Biochemist: A phenylalanine on a helix marks this site on our target, a flavodoxin-like fold domain-containing protein from Alphaproteobacteria.

The target is: MHLLTVIDHPDPNSFTAAVAAQFNNGAEAAGHTTEIADLHSEGFDPRWSMADIESDRNSKTPPDILAEQQRIARADAICLAFPLFWWGMPSMMKGWVDRVWAWGWAYDQLDNPEKSLQKPRTGVLLVPAGARSDEMETAGYLQALETAWTKGTFGYFGLSPRKIELLHGSTGSAKRRRALLERSYAIGFSLPQPGG

The starting minibinder is: GRKPPEDMTPEEKANRRAEIIKEIFALKDRDNDLVAEFIEVLRDDSLDGKEKMRREKRIGRQINKVHDAIRKLELELAKLQ

The two are predicted to dock like this:
Amino acid sequence: MHLLTVIDHPDPNSFTAAVAAQFNNGAEAAGHTTEIADLHSEGFDPRWSMADIESDRNSKTPPDILAEQQRIARADAICLAFPLFWWGMPSMMKGWVDRVWAWGWAYDQLDNPEKSLQKPRTGVLLVPAGARSDEMETAGYLQALETAWTKGTFGYFGLSPRKIELLHGSTGSAKRRRALLERSYAIGFSLPQPGG
Amino acid sequence: GRKPPEDMTPEEKANRRAEIIKEIFALKDRDNDLVAEFIEVLRDDSLDGKEKMRREKRIGRQINKVHDAIRKLELELAKLQ
């Protein structure tokens, strides 16, 4: 398969960048090819603008969005790698989602997310998180993220299968961080095939 | 076989949805167990590279089956809304 890994972190030496690299290393060891979209180093503009609104009316996709859509068109699997900020995506990743997965390209029905315009692709979120999993589950955050990202976002993207990996304790010990890197490698190696 | 959704009562639909949700949770637990098994193979220095790759590929096939089962249950659940 061809894997597109989209990274949102300003520091190329960050733990986010390290888990994305291990994920790609695992995928390559299994015989997949990989491609990186580093939103910060590439200067992706996350701002939804009049050009995006006008593209819905005139079918003229902004050139930066068209380039990202061509990356997706090459991929059989997509990984989004970003730190958990305020129970969501940081601004660069959220802007990429907002602008790239456009009406008329990704979807054309509001009430049926399972009827994506896109071919099935495997989807993975790799999300370093400082919070412990038991704390998030007790507060209901895990269920809220599962609904918003898996059913909402990934459903409209046509991603099947789809998986959220919250990498809990990412600010913890060196031993914990090594275990999370090994987990990222394992998930990359064992990437499931796209569902039909 | 199972009745089509249009022939089910509201109670039958509710019972089937609850059953599907439980099955999906169990399959997600199985997925986590398989990833943990993969990590134990990765860490096992007594295995040579060919044997590691063989076990890793076997676990990968099991993970694919789990995700295919989840996908089928999610499609059924969507029809019961």

Structural biologist: All structures and outcomes here are computed predictions, unconfirmed by experiment. Each mutant is built on the best binder so far, the reference, and compared with it.

Biochemist: What about aspartate 31 to phenylalanine in the binder's first helix, with isoleucine 63 to glutamate in its second? Asp31 forms a salt bridge with target Lys163, and Ile63 rests against target Ser190.

Structural biologist: Computed binding goes down sharply, with no reliable placement of the binder. Losing a charge pair or putting charge at a packing contact could each be responsible.

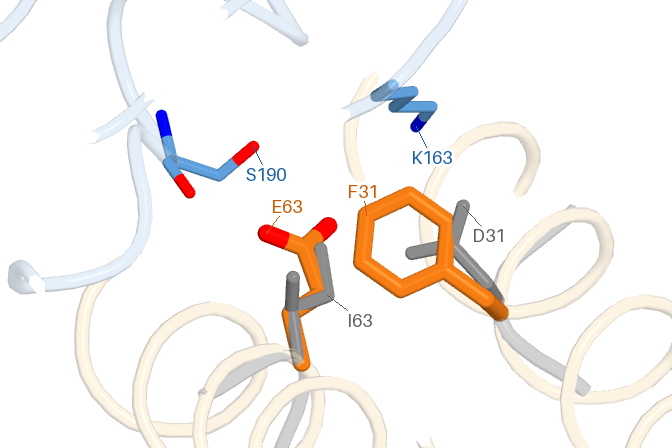
Aspartate 31 to phenylalanine and isoleucine 63 to glutamate near target Lys163 and Ser190, with old side chains gray, new ones orange and target residues blue. Dashes in these pictures mark polar contacts in a single prediction; the description keeps to bonds found in a majority of the models.

Biochemist: And aspartate 31 to serine with phenylalanine 38 to serine? Binder Phe38 lies against target Tyr185, Ala186 and Phe189.

Structural biologist: This mutant is far inferior by the score, and its docking is uncertain. Serine probably replaces neither the charge nor the ring, though their costs can't be separated here.

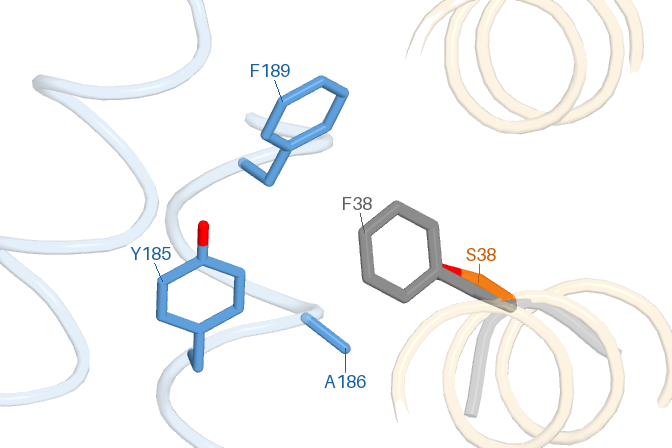
Phenylalanine 38 to serine beside target Tyr185, Ala186 and Phe189.

Biochemist: Take isoleucine 21 to asparagine and leucine 77 to tryptophan, one in each helix. Neither original residue touches the target consistently.

Structural biologist: The pair is predicted to stabilize the complex greatly, and this mutant becomes the reference. Trp77 meets target Gln143, while Asn21 finds no steady partner. The binder shifts: its Asn64 hydrogen bonds to the backbone of target Ser190, and its Asp31 pairs with target Arg183, away from Glu165's like charge. The broad indole may favor this arrangement, but neither swap is isolated.

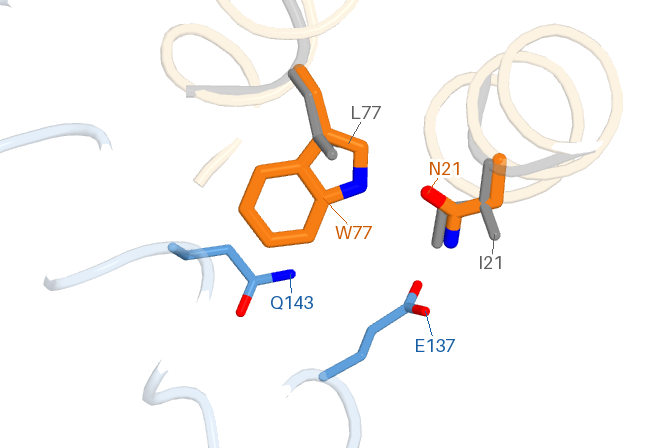
Leucine 77 to tryptophan and isoleucine 21 to asparagine, with target Glu137 and Gln143.

Biochemist: How about aspartate 31 to tyrosine with valine 35 to histidine? Both existing residues contact target Arg183.

Structural biologist: They are predicted to destabilize the complex severely, leaving no trustworthy pose. Bulky rings may crowd the arginine while removing its charge partner.

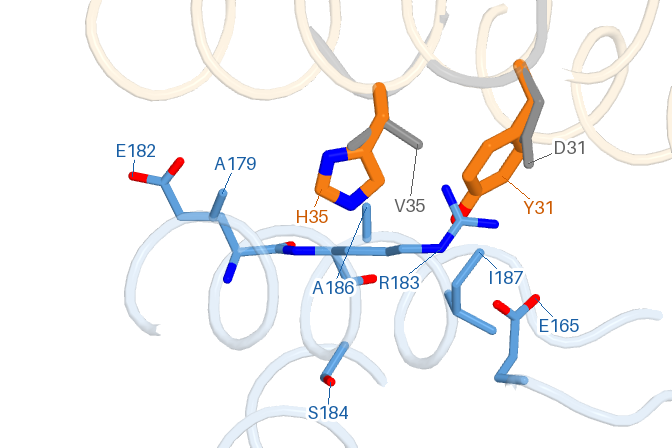
Valine 35 to histidine and aspartate 31 to tyrosine around target Glu165, Glu182, Arg183 and Ala186.

Biochemist: What of aspartate 31 to glutamate, at that same salt bridge, with leucine 42 to valine? Binder Leu42 touches target Tyr185.

Structural biologist: Computed binding goes far down, and the model cannot place the binder with confidence. Charge and hydrophobic character survive, so length may matter: glutamate could overshoot, or valine fall short.

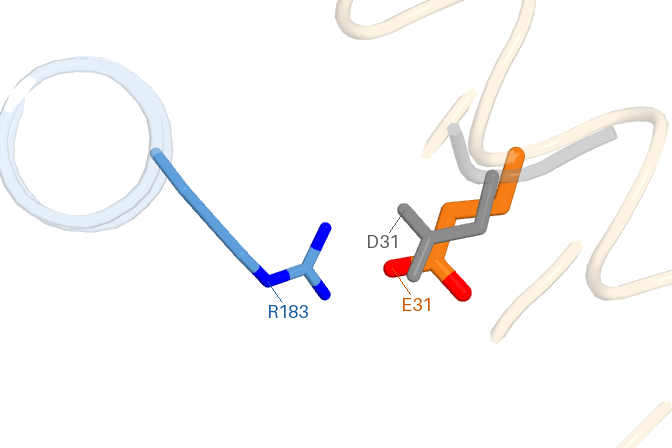
Aspartate 31 to glutamate beside target Arg183.

Biochemist: And asparagine 64 to lysine alone? Besides bonding to the target's Ser190 backbone, Asn64 leans on target Pro192.

Structural biologist: By the score it is far inferior, with no dependable pose. Lysine probably cannot reproduce the short amide's hydrogen bond, and it brings positive charge near target Lys163.

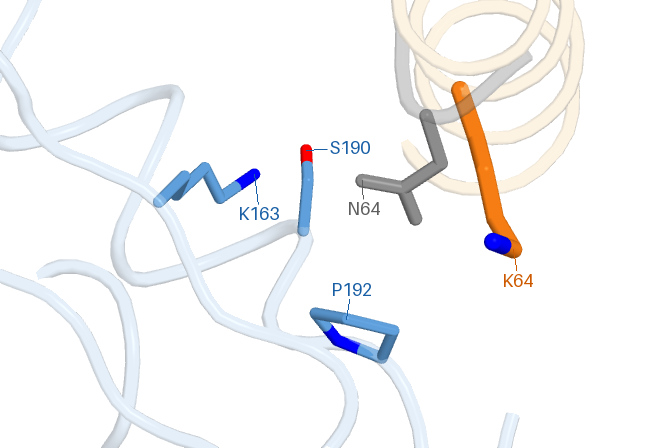
Asparagine 64 to lysine among target Lys163, Ser190 and Pro192.

Biochemist: Consider lysine 28 to arginine and isoleucine 39 to valine, in the first helix. Lys28 grazes target Leu142, and Ile39 sits against target Glu182.

Structural biologist: Together they are predicted to destabilize the complex strongly, and its geometry becomes uncertain. Valine may lose some packing, but these contacts hardly explain so large an effect.

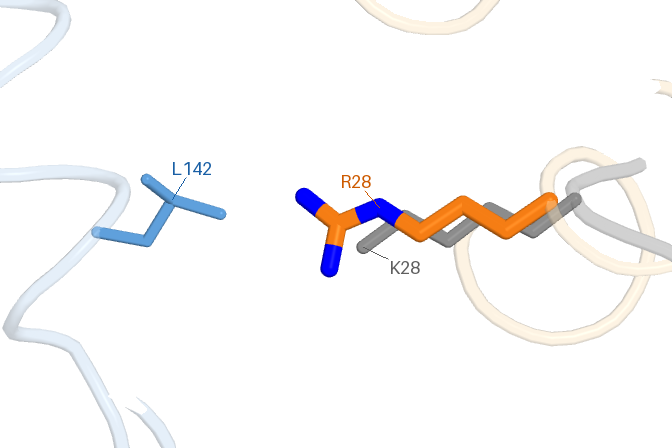
Lysine 28 to arginine near target Leu142.

Biochemist: What does lysine 79 to glutamate do? Lys79, near the binder's C terminus, has no steady target partner.

Structural biologist: Computed binding goes up, so Glu79 joins the reference. It has no steady partner either, although binder Asn64 gains a hydrogen bond to target Lys163. Longer-range electrostatics might contribute, since no direct contact at the swap explains it.

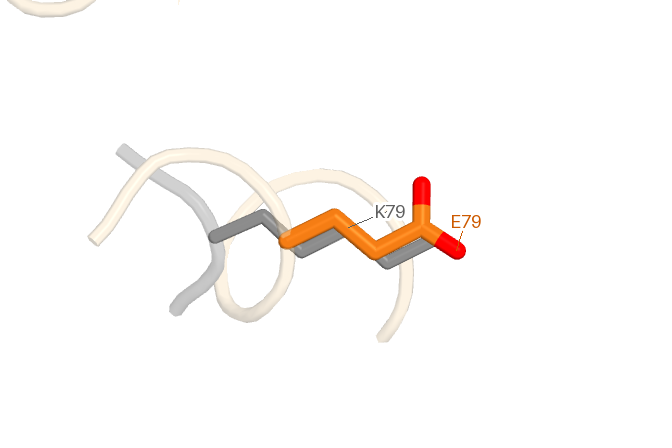
Lysine 79 to glutamate, with no target residue close enough to draw.

Biochemist: And aspartate 31 to serine by itself, at the bridge to target Arg183?

Structural biologist: That mutant is far inferior by the score and lacks a convincing pose. This isolates Asp31, suggesting that a small neutral hydroxyl cannot stand in for its carboxylate.

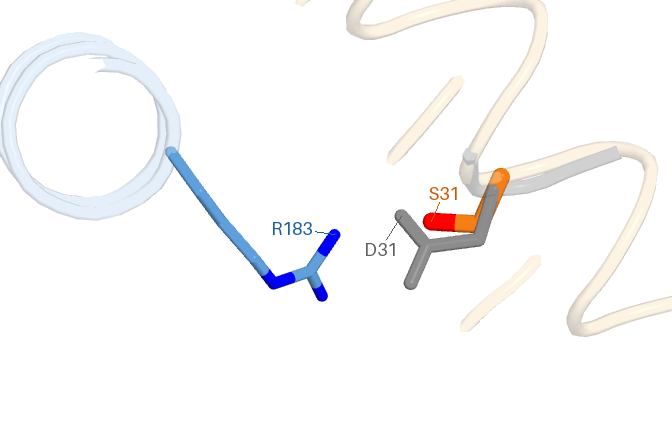
Aspartate 31 to serine beside target Arg183.

Biochemist: What about phenylalanine 38 to arginine, where the ring covers target Tyr185, Ala186 and Phe189?

Structural biologist: Computed binding goes down steeply, and no reliable arrangement emerges. This largely nonpolar patch probably suits a ring, whereas burying arginine means stripping water from a charge.

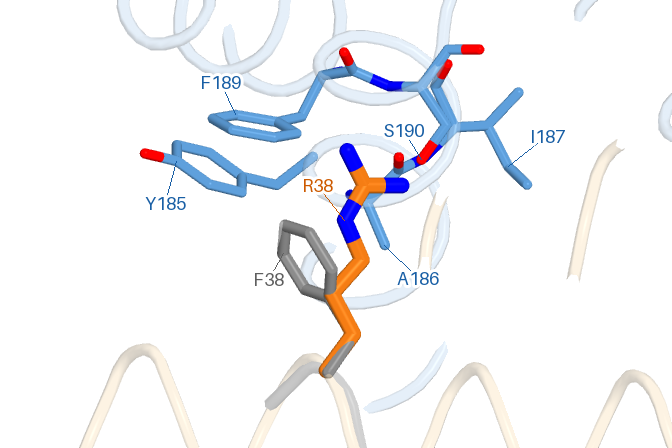
Phenylalanine 38 to arginine against target Tyr185, Ala186 and Phe189.

Biochemist: Take methionine 53 to glutamate with asparagine 64 to leucine. Met53 touches target Phe189, while Asn64 bonds to target Lys163 and Ser190.

Structural biologist: These swaps are predicted to destabilize the complex greatly, leaving the docking unresolved. One puts charge against an aromatic ring and the other removes hydrogen bonding, so either could be costly.

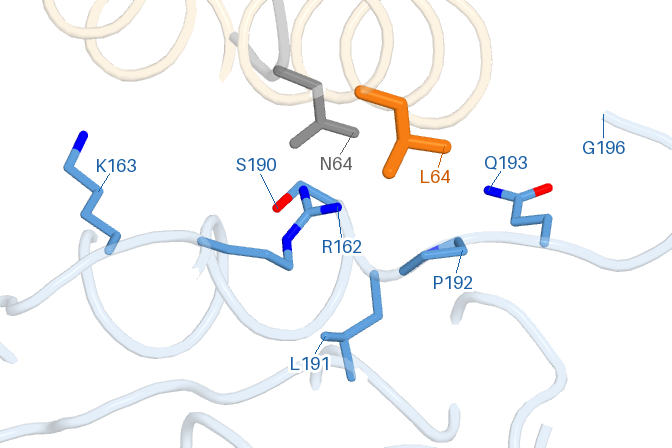
Asparagine 64 to leucine near target Lys163, Ser190 and Pro192.

Biochemist: How do glutamate 56 to leucine and glycine 60 to alanine fare? In the second helix, Glu56 lies against target Phe189, and Gly60 just brushes target Ser190.

Structural biologist: The mutant is far inferior by the score. Leu56 keeps the Phe189 contact, and Ala60 meets both target residues. Binder Asn32 gains a hydrogen bond to target Arg183, but binder Asn64 loses its bond to Lys163. Perhaps the added methyl wedges closely fitted helices apart, though leucine could also be responsible.

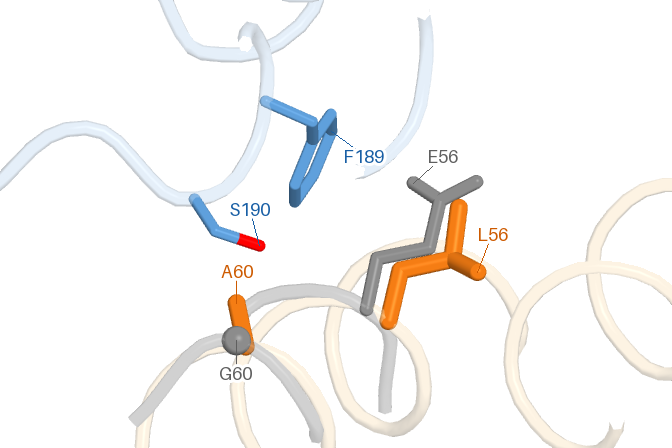
Glycine 60 to alanine and glutamate 56 to leucine beside target Phe189 and Ser190.

Biochemist: And valine 35 to aspartate with isoleucine 39 to asparagine? The originals rest on target Arg183 and Glu182, respectively.

Structural biologist: Computed binding goes down a long way, without a credible pose. Charged residues have nonpolar stems, and these two may prefer hydrophobic neighbors to short polar ones.

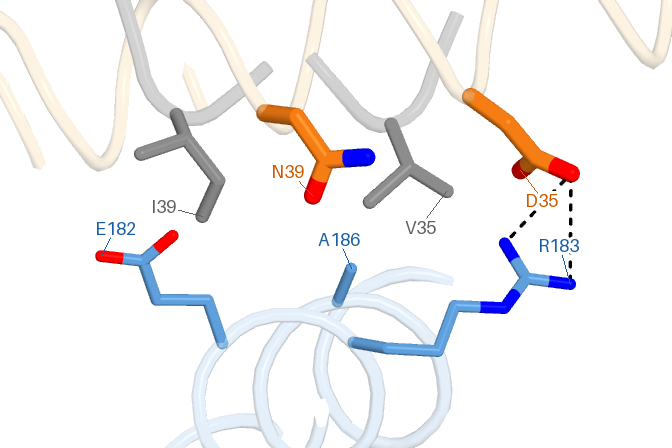
Valine 35 to aspartate and isoleucine 39 to asparagine near target Glu182, Arg183 and Ala186.

Biochemist: Suppose glutamate 56 to leucine, beside target Phe189, comes with glutamate 74 to arginine. Binder Glu74 sits near the like charge of target Glu146.

Structural biologist: This mutant is superior by the score and becomes the reference. Arg74 forms salt bridges with target Glu137 and Glu146 and lies along Leu142 and Gln143. Leu56 still touches Phe189. Binder Ile24 and Phe25 gain packing around target Glu137, though binder Asn64 loses its Lys163 bond. Turning repulsion into attraction is the likely benefit, but Arg74 isn't isolated. Leucine's presence here also casts suspicion on Ala60 in the earlier pairing.

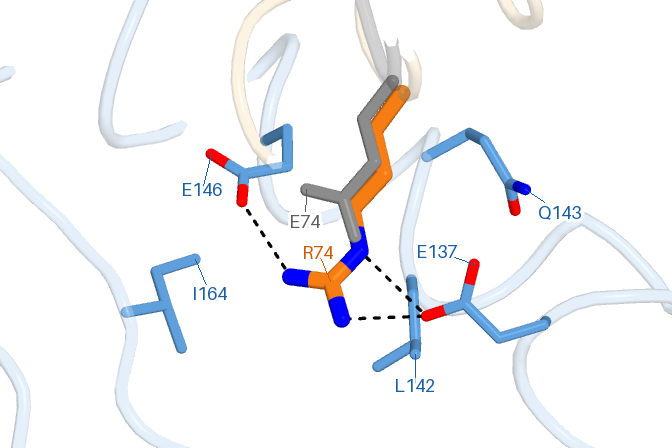
Glutamate 74 to arginine among target Glu137, Leu142, Gln143 and Glu146.

Biochemist: What about phenylalanine 25 to tyrosine with arginine 74 to glutamate? Phe25 contacts target Asp134, Glu137 and Thr138, and Arg74 holds those salt bridges.

Structural biologist: Computed binding goes down, so the reference stands. Glu74 again faces target Glu146, Tyr25 has no consistent contact, and binder Ile24 and Lys28 lose contacts around target Glu137 and Ser133. That fits a preference for positive charge at position 74, although tyrosine's hydroxyl may share the blame.

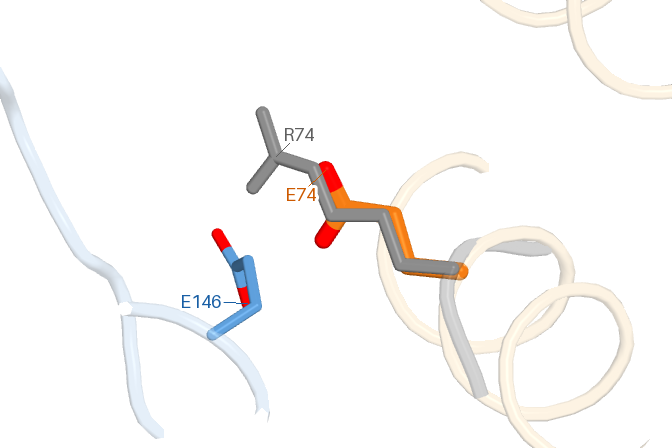
Arginine 74 to glutamate beside target Glu146.

Biochemist: Which design ranks highest overall?

Structural biologist: The one carrying Asn21, Leu56, Arg74, Trp77 and Glu79. It is far superior to the start by the score, with a confidently predicted interface in which Glu79 now pairs with target Lys151.

Its sequence is: GRKPPEDMTPEEKANRRAEINKEIFALKDRDNDLVAEFIEVLRDDSLDGKEKMRRLKRIGRQINKVHDAIRKLRLEWAELQ

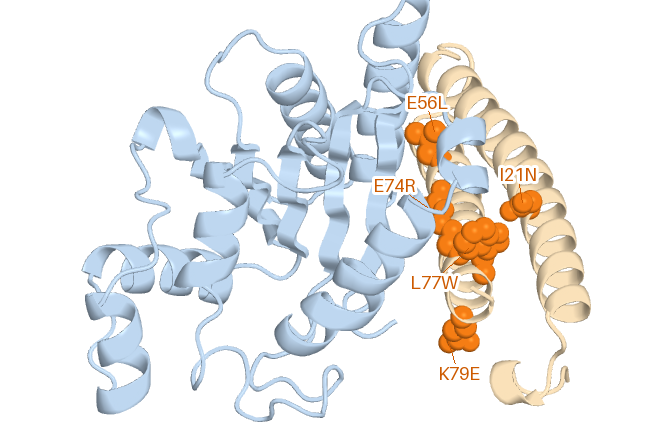
The whole final complex, with the target pale blue, the binder pale orange and side chains that differ from the start as orange spheres.

Biochemist: So what does this target want from a binder?

Structural biologist: The predictions favor a hydrophobic center, with binder Phe38, Leu42 and Met53 covering target Tyr185 and Phe189, and binder Val35 and Ile39 against target Arg183 and Glu182. Around it, they favor an aspartate at binder position 31 for target Arg183 and an asparagine at 64 for the target's Ser190 backbone. Single swaps support Asp31, Phe38, Asn64 and an acidic residue at 79. Evidence for the rest comes from paired swaps, including phenylalanine at 25, a large aromatic at 77, and arginine at 74 facing the target's glutamates. The predictions argue against charge on the aromatic patch, shorter or polar side chains at the hydrophobic positions, acid opposite target Glu146 and, tentatively, added bulk at binder Gly60.